Designing a minibinder for the acylphosphatase-like protein MJ0553

The target is the acylphosphatase-like domain of MJ0553, a protein from Methanocaldococcus jannaschii. Its binding site combines a face of beta strands with a long loop region at the end of the chain, and the binder is a helical protein of 76 residues.

Target sequence: TYELIIYGRVQHVGFRDRIEHIGRGLGISGVVYNHKDGTVRILANFDDEEIKELFKKSIKALEKKDKLIKIEKIEEKELNAYIEFPEGISRLSSDDILE

Starting binder sequence: SFEEAWRRYRASGSDADLDRLAEEAIARFGKSPQLRIPAVRERAIEMLKRQFRRSLPTNPRDAEIVASVRLAMFLQ

Predicted starting complex, target first:
């Protein structure tokens, strides 16, 4: 399971909805949510490296399609864990997600 | 604390320590009033135990991420 951390103007600009759309189109399971530090976080399982890179590339392309979205950096970290996601990629309410 | 419970379960592999880990996860990350309903709390504990039994993160920060995200998904 991978964590992606997306920095920039990414909250309150419809960014999570667009990520959900992209991820569903690629068959990606996971979650996307706003973090209290202003970033958008994604936890996802990828079938292979090509799908992961296509997902990131598609997310970066949103900046060119929507002037409200600015992506400064995407950090990637592989968790030393596997998270079960019972459905495809979905938005989570960020109010209850942690530190 | 959650980190102490994680260390104990990682070392022992025991169901008792897994129970404690799930309870500490709820104590720290389970802010929803839904978790005050006993049936909901029991299901959340069983979900967390299944998750950690399947895959226990090798550091406490990843364990915090897993616990909080799985609780948020469960309560949604």
């Amino acid at each position: 399971t991978y964590e992606l951390i997306i920095y920039g103007r990414v909250q309150h600009v419809g960014f999570r909805d667009r990520i959900e759309h992209i991820g569903r189109g690629l068959g990606i399971s996971g979650v996307v949510y706003n973090h209290k530090d202003g970033t958008v976080r994604i936890l996802a399982n990828f079938d292979d490296e090509e799908i992961k890179e296509l997902f990131k590339k598609s997310i970066k392309a949103l900046e060119k399609k929507d002037k409200l979205i600015k992506i400064e950096k995407i950090e990637e970290k592989e968790l030393n864990a596997y998270i079960e996601f019972p459905e495809g990629i979905s938005r989570l309410s960020s109010d209850d997600i942690l530190e | 604390s959650f980190e102490e419970a994680w260390r104990r379960y990682r070392a022992s592999g025991s169901d008792a320590d897994l129970d404690r880990l799930a309870e500490e996860a709820i104590a720290r990350f389970g802010k929803s009033p839904q978790l005050r309903i006993p049936a909901v709390r029991e299901r959340a504990i069983e979900m967390l135990k299944r998750q950690f039994r399947r895959s226990l993160p090798t550091n406490p920060r990843d364990a915090e991420i897993v616990a909080s995200v799985r609780l948020a998904m469960f309560l949604q």

At the start, the binder's fourth helix lays I65, V66, V69 and M73 against a largely hydrophobic surface that includes target V31, Y33, L43, I83 and F85. Its third helix and the following loop run along target N80 to E84. All structures and binding effects described here are computed predictions, not measurements. Each round mutates the current lead, which at first is the starting design.

1. Is the A27->K/F74->Y variant a weaker or stronger partner for the target? Apparently neither, by prediction. Binder positions 27, in the second helix, and 74, in the fourth, make no lasting contact with the target before or after, so the new charge and hydroxyl have no obvious partner. Neither mutation is kept.

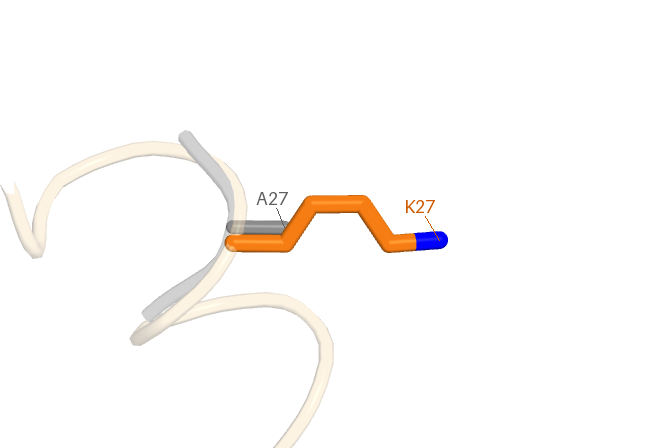
A27->K, with no target residue near enough to draw; close-ups show the old side chain in gray, the new one in orange and any target residues in blue. Here and below, any dashes link polar atoms that lie close in one sampled model; the text counts only contacts that most of the models share.

2. With A11->K/E46->R, is binding to the target tightened or loosened? Seemingly neither, in the model. These mutations make the first and third helices more positive, but neither position engages the target in either form. The starting design remains the current lead.

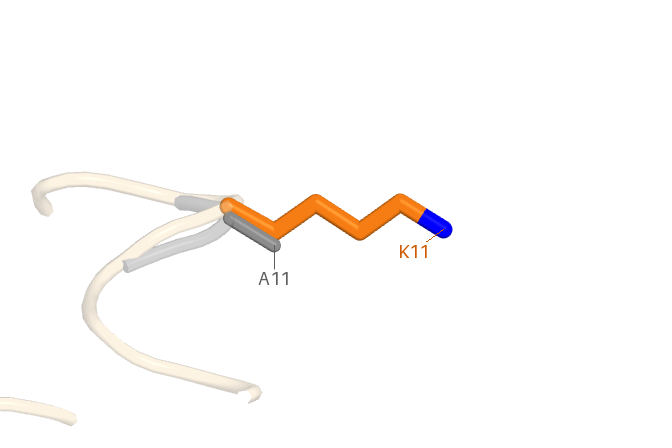
A11->K, with no target residue close enough to show.

3. How would you describe the impact of E46->R/S68->E on binding? Negligible, the prediction suggests. Binder R46 again finds no partner. In the fourth helix, E68 rests against target L98 as the serine did and adds a hydrogen bond to the backbone of target E99. It also brings two negative charges together, which may cancel the benefit. The variant is set aside.

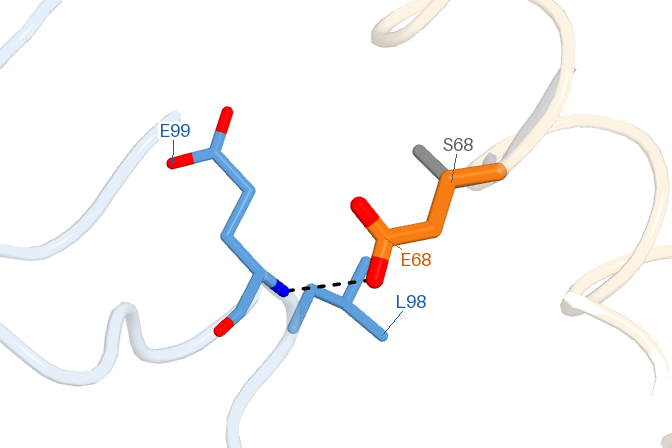
S68->E beside target L98 and E99.

4. Is the D62->Y/V69->Y variant a weaker or stronger partner? Apparently neither, although the modelled binder sits differently. In the fourth helix, position 62 trades a salt bridge with target K77 for a hydrogen bond to target E3 and packing that includes L43 and L79. Position 69 leaves target Y33 and L43 for V31, F85, E87 and S90. The bulky rings seem to rearrange the interface without improving it, and are not kept.

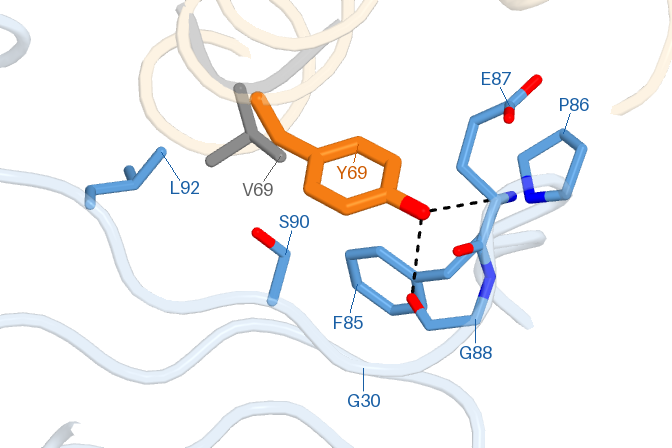
V69->Y, with the old binder overlaid on the new pose, among target residues including F85, E87, G88 and S90.

5. With F29->L/D62->V/V69->Y, is binding tightened or loosened? Loosened, by the look of the prediction. In the current lead, binder F29 reaches from the second helix to target L98, D62 pairs with target K77, and V69 lies on target Y33 and L43. The variant cannot be placed reliably on the target, so its contacts cannot tell us which change matters. It is dropped.

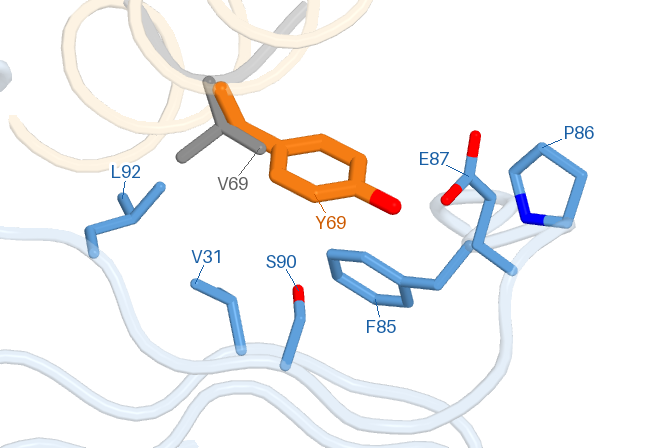
V69->Y, with the old binder overlaid on the new pose, near target V31, F85, P86 and L92.

6. What is the impact of F29->R/Q76->W on binding? Negative, most likely, as computed. The binder's last residue, Q76, had touched target L92 and hydrogen bonded to the backbone of R91 and S93. The variant's placement is too uncertain to read, and it too is dropped. Both this round and the previous one remove binder F29, hinting that its ring helps, though neither isolates it.

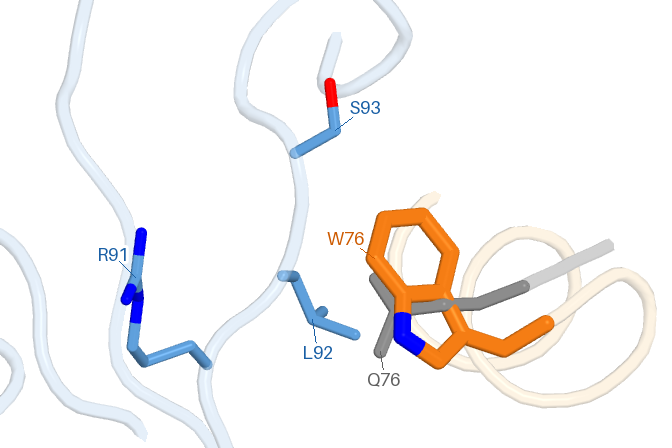
Q76->W next to target R91, L92 and S93.

7. Is the S32->A/E46->R/R70->A variant a weaker or stronger partner? Stronger, it appears from the model. Binder loop position 32 and helix position 46 have no stable target contact, and shortening R70 removes its packing against target I83. Elsewhere, binder R61 gains a salt bridge with target E3, though it also nears the positive R41 and K77. The fourth helix may settle differently without the long arginine, but no single mutation can take the credit. This variant becomes the current lead.

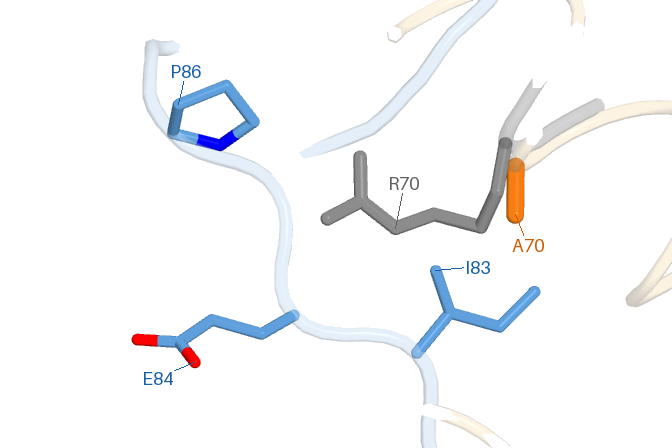
R70->A with target I83, E84 and P86.

8. With D62->L/M73->I, is binding tightened or loosened? Seemingly neither, as predicted. Binder L62 gives up the aspartate's salt bridge to target K77 and its hydrogen bond to the N80 backbone, lying along target L79 to A81 instead. Binder I73 covers much the same hydrophobic patch as methionine, adding target P86. The extra packing may offset the lost polar contacts, which include binder R61's bridge to target E3. The lead is unchanged.

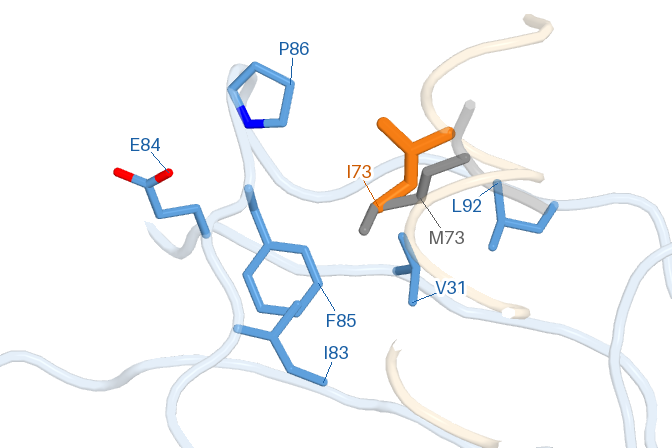
M73->I among target residues including V31, F85, P86 and L92.

9. How would you describe the impact of R20->A/S68->A? Negligible, in all likelihood, going by the model. Position 20, in the second helix, is not part of the interface. Binder S68 only grazes target D96 and I97 in this lead, whereas alanine sits against target L98, a reasonable nonpolar match. Other contacts slip, including binder V69 on target Y33, and the pair is not adopted.

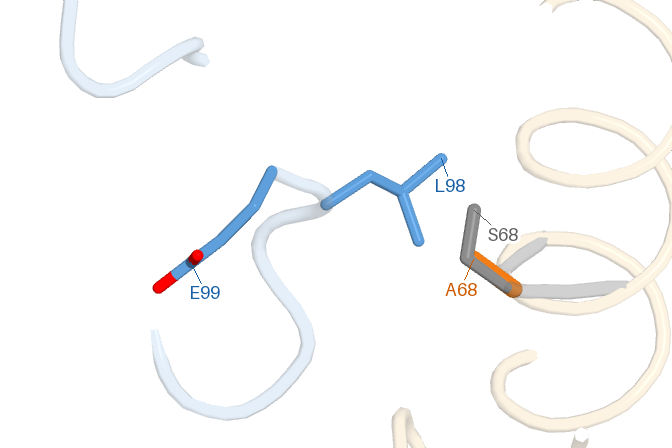
S68->A beside target L98 and E99.

10. Is the R61->E/V66->I variant a weaker or stronger partner? Weaker, the prediction indicates. Both positions lie in the fourth helix. Binder I66 meets target I83 just as valine did, but reversing the charge at 61 removes the salt bridge to target E3, and the glutamate does not pair with target R41 or K77 instead. That makes position 61 the likelier cause, though the extra bulk at 66 may contribute. The lead stands.

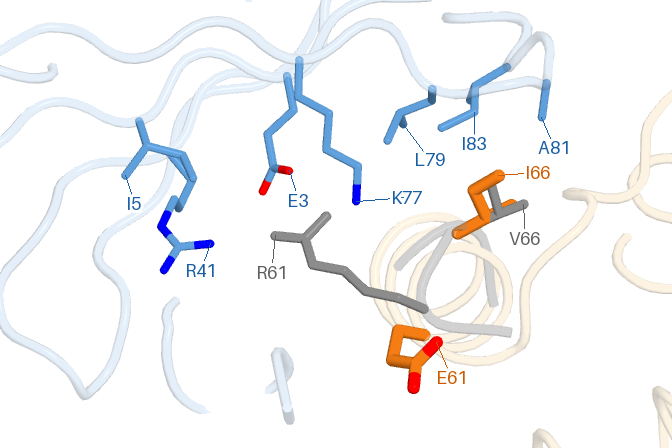
R61->E/V66->I with target residues including E3, R41, K77 and I83.

11. With P60->Y/S68->A, is binding tightened or loosened? Tightened, by the look of the model. Binder A68 now nestles against target I97 and L98, and binder I65 also reaches L98. Position 60, at the start of the fourth helix, holds no target contact as proline or tyrosine. Since S68->A brought no gain in round 9, P60->Y or the combination probably matters, perhaps by altering how the helix begins. Both mutations are carried forward.

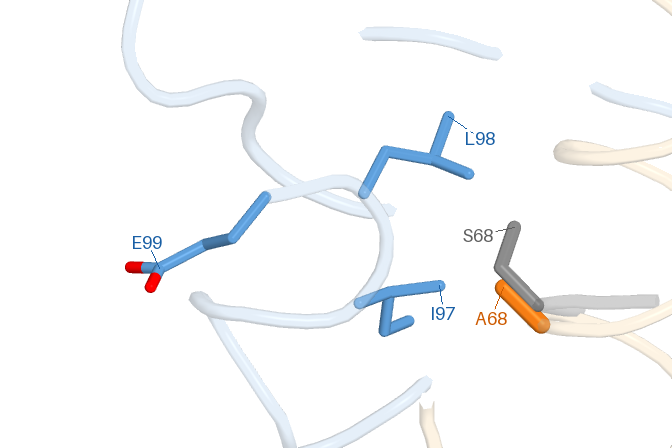
S68->A with target I97, L98 and E99.

12. What is the impact of R54->K/R61->S/A68->S on binding? Most likely negative, by prediction. In the third helix, K54 preserves the salt bridge with target E84. Binder S61, short and uncharged, loses the bridge to target E3, while S68 loses target I97 but hydrogen bonds to the L98 backbone. As in round 10, replacing R61 is a plausible cause, though again it is not tested alone. The variant is dropped.

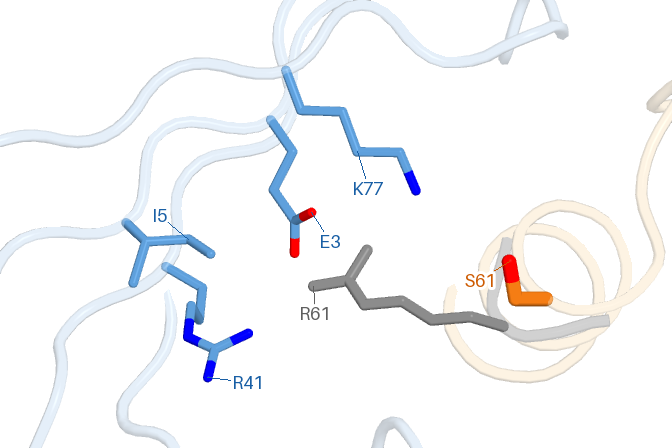
R61->S facing target E3, I5, R41 and K77.

13. Is the A22->V/K49->R/A70->Q variant a weaker or stronger partner? Apparently neither, as modelled. Positions 22 and 49, in the second and third helices, stay out of the interface, and Q70 only brushes target I83. Binder Q76 gains hydrogen bonding to target S93 while binder I65 loses target L79, with no evident net effect. None of these mutations is kept.

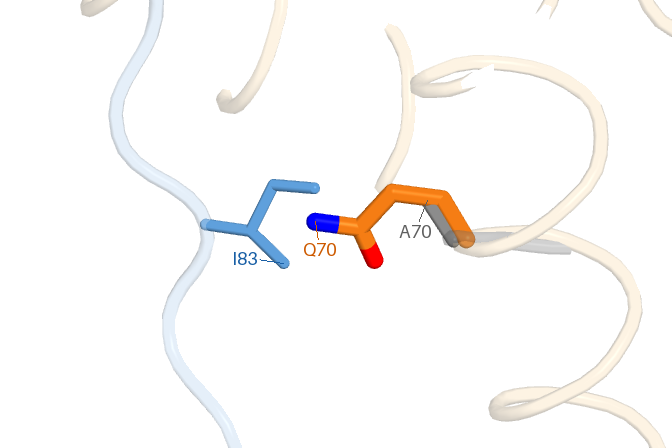
A70->Q near target I83.

14. With E64->K, is binding tightened or loosened? Tightened, to judge from the prediction. Binder E64, in the fourth helix, only skimmed target L98, and the lysine has no steady partner. However, binder R28 now forms a salt bridge with target E99, and M73 regains target L92. The target's tail is acidic, so swapping a nearby negative charge for a positive one plausibly eases repulsion. Made alone, this mutation earns the credit and joins the current lead.

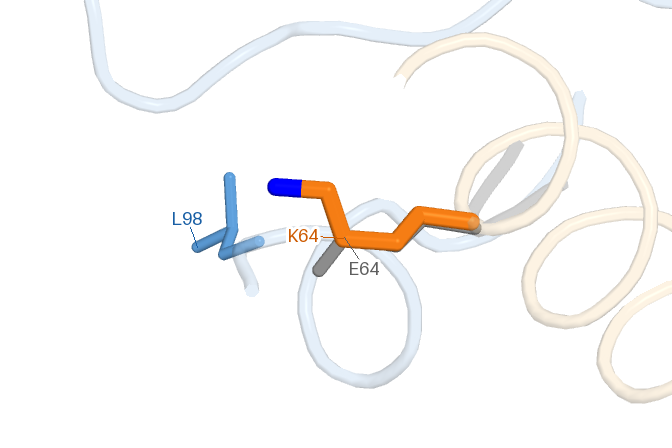
E64->K near target L98.

15. How would you describe the impact of K31->F/T58->Y? Negative, most likely, in the model. Both are binder loop positions. F31 gains packing against target L98, where lysine had hardly reached D96, but Y58 loses the threonine's hydrogen bond to target N80. The bridge from binder R28 to target E99 also disappears. The new hydrophobic contact seems not to repay these polar losses, and the lead stays as it is.

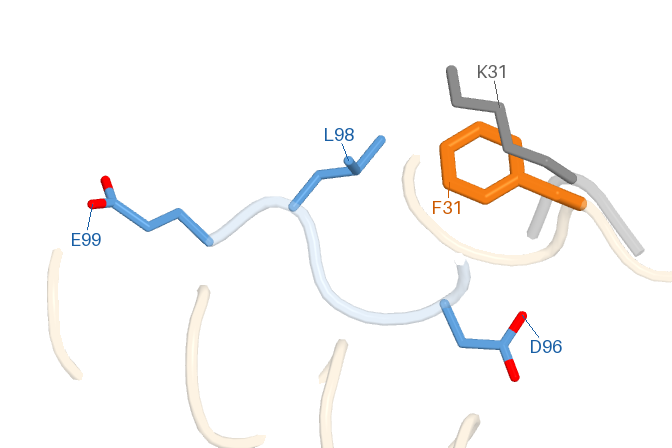
K31->F with target D96, L98 and E99.

16. Is the R28->Y/I65->N/Q76->D variant a weaker or stronger partner? Far weaker, it appears from the prediction. Binder Y28 cannot keep the salt bridge to target E99. Binder N65 hydrogen bonds to target E3 but abandons the isoleucine's packing against L43 and L79, while binder D76 stays on target L92 and hydrogen bonds to S93. A polar side chain on a leucine patch is probably costly, as is the lost charge pair, but their shares cannot be separated. The variant is discarded.

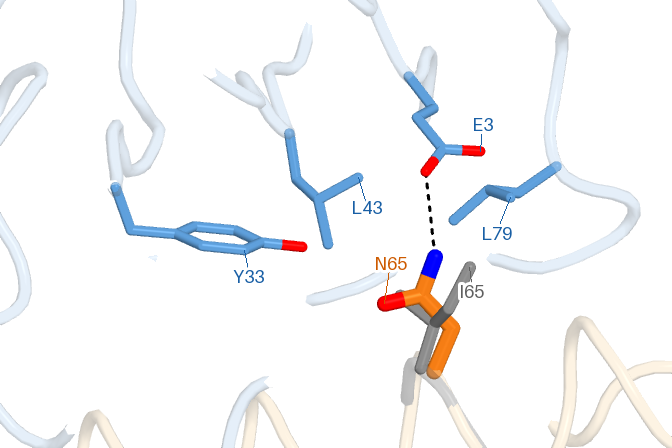
I65->N among target E3, Y33, L43 and L79.

17. With A70->V/F74->Y, is binding tightened or loosened? Tightened, as far as the model can tell. These fourth-helix positions had no stable contact; now V70 lightly touches target I83, and Y74 skims target E84 and P86. Binder Q51 also gains packing against target I83. The pair may fill out the interface's edge, though such faint contacts explain little, and F74->Y brought no gain alongside A27->K in round 1. Both enter the current lead.

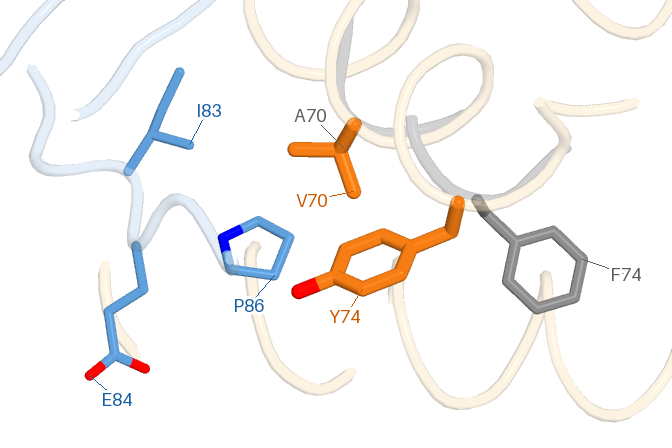
A70->V/F74->Y beside target I83, E84 and P86.

18. What is the impact of N59->T/V66->M on binding? Negligible, the computation suggests. Binder loop residue 59 remains at the fringe of target N80, and M66 lies against target I83 as valine did. Position 66 seems to accept a longer hydrophobic side chain without profiting from it. The lead is unchanged.

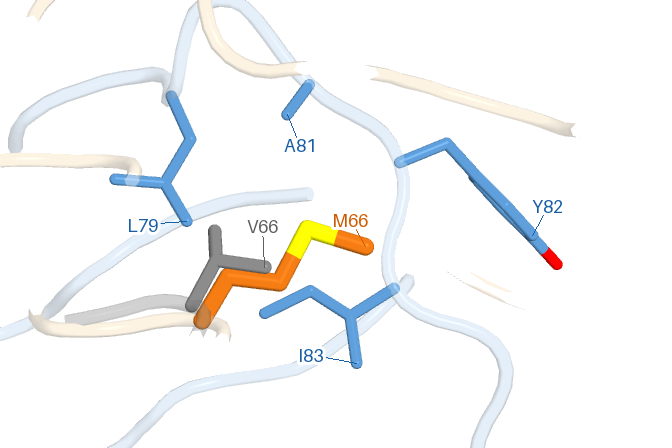
V66->M with target L79, A81, Y82 and I83.

19. Is the R28->K/I65->V variant a weaker or stronger partner? Weaker, it appears, by prediction. Binder K28 keeps the positive charge but not the salt bridge to target E99. The smaller V65 still meets target L43 but no longer reaches L79. Together with round 16, this suggests that reach and shape matter at one or both positions, even when the chemistry is conserved. Neither mutation is kept.

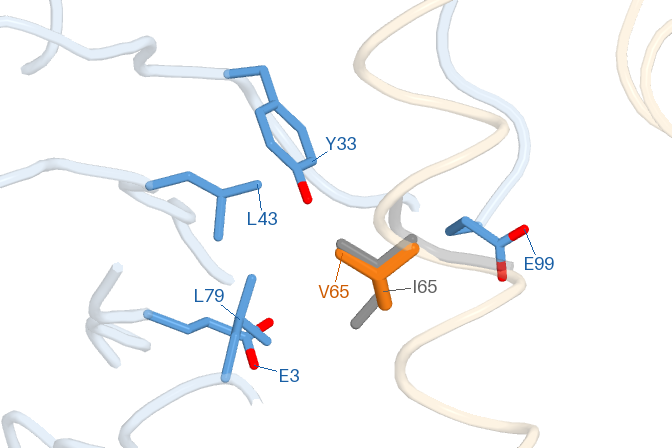
I65->V among target residues including Y33, L43 and L79.

The best design is the lead from round 17, which is predicted to bind far better than the start. Relative to the starting binder, it carries S32->A/E46->R/P60->Y/E64->K/S68->A/R70->V/F74->Y, and its modelled interface is moderately confident.

Final binder sequence: SFEEAWRRYRASGSDADLDRLAEEAIARFGKAPQLRIPAVRERAIRMLKRQFRRSLPTNYRDAKIVAAVVLAMYLQ

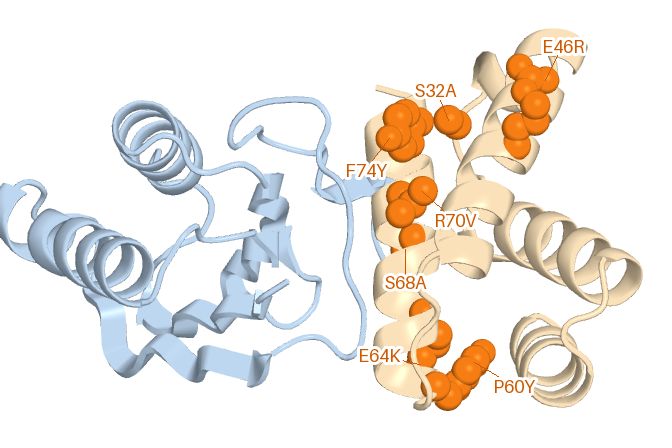
The whole final complex, with the target in pale blue, the binder in pale orange and the side chains that differ from the start as orange spheres.

What does this target want from a binder? The predictions favor a hydrophobic stripe along the fourth helix: I65 on target L43 and L79, V66 on target I83, V69 on target Y33 and L43, and M73 on target V31, F85 and P86. Medium-sized nonpolar side chains suit this stripe. Around it, the favored combinations include binder Y60, A68, V70 and Y74, although none was tested alone.

The predictions also favor a polar rim. Binder Q51 and S55 hydrogen bond to the backbone of target Y82, and binder T58 to target N80. Arginines meet the target's acidic residues: R28 pairs with target E99, R50 and R54 with target E84, and R61 with target E3. At binder position 64, near the acidic tail, lysine is favored over glutamate, the only gain traced to a single mutation.

The changes to avoid are inferred from variants with several mutations each. The predictions disfavor making binder I65 smaller or polar, replacing R28 or R61, removing the ring of F29, and putting a bulky aromatic in place of T58.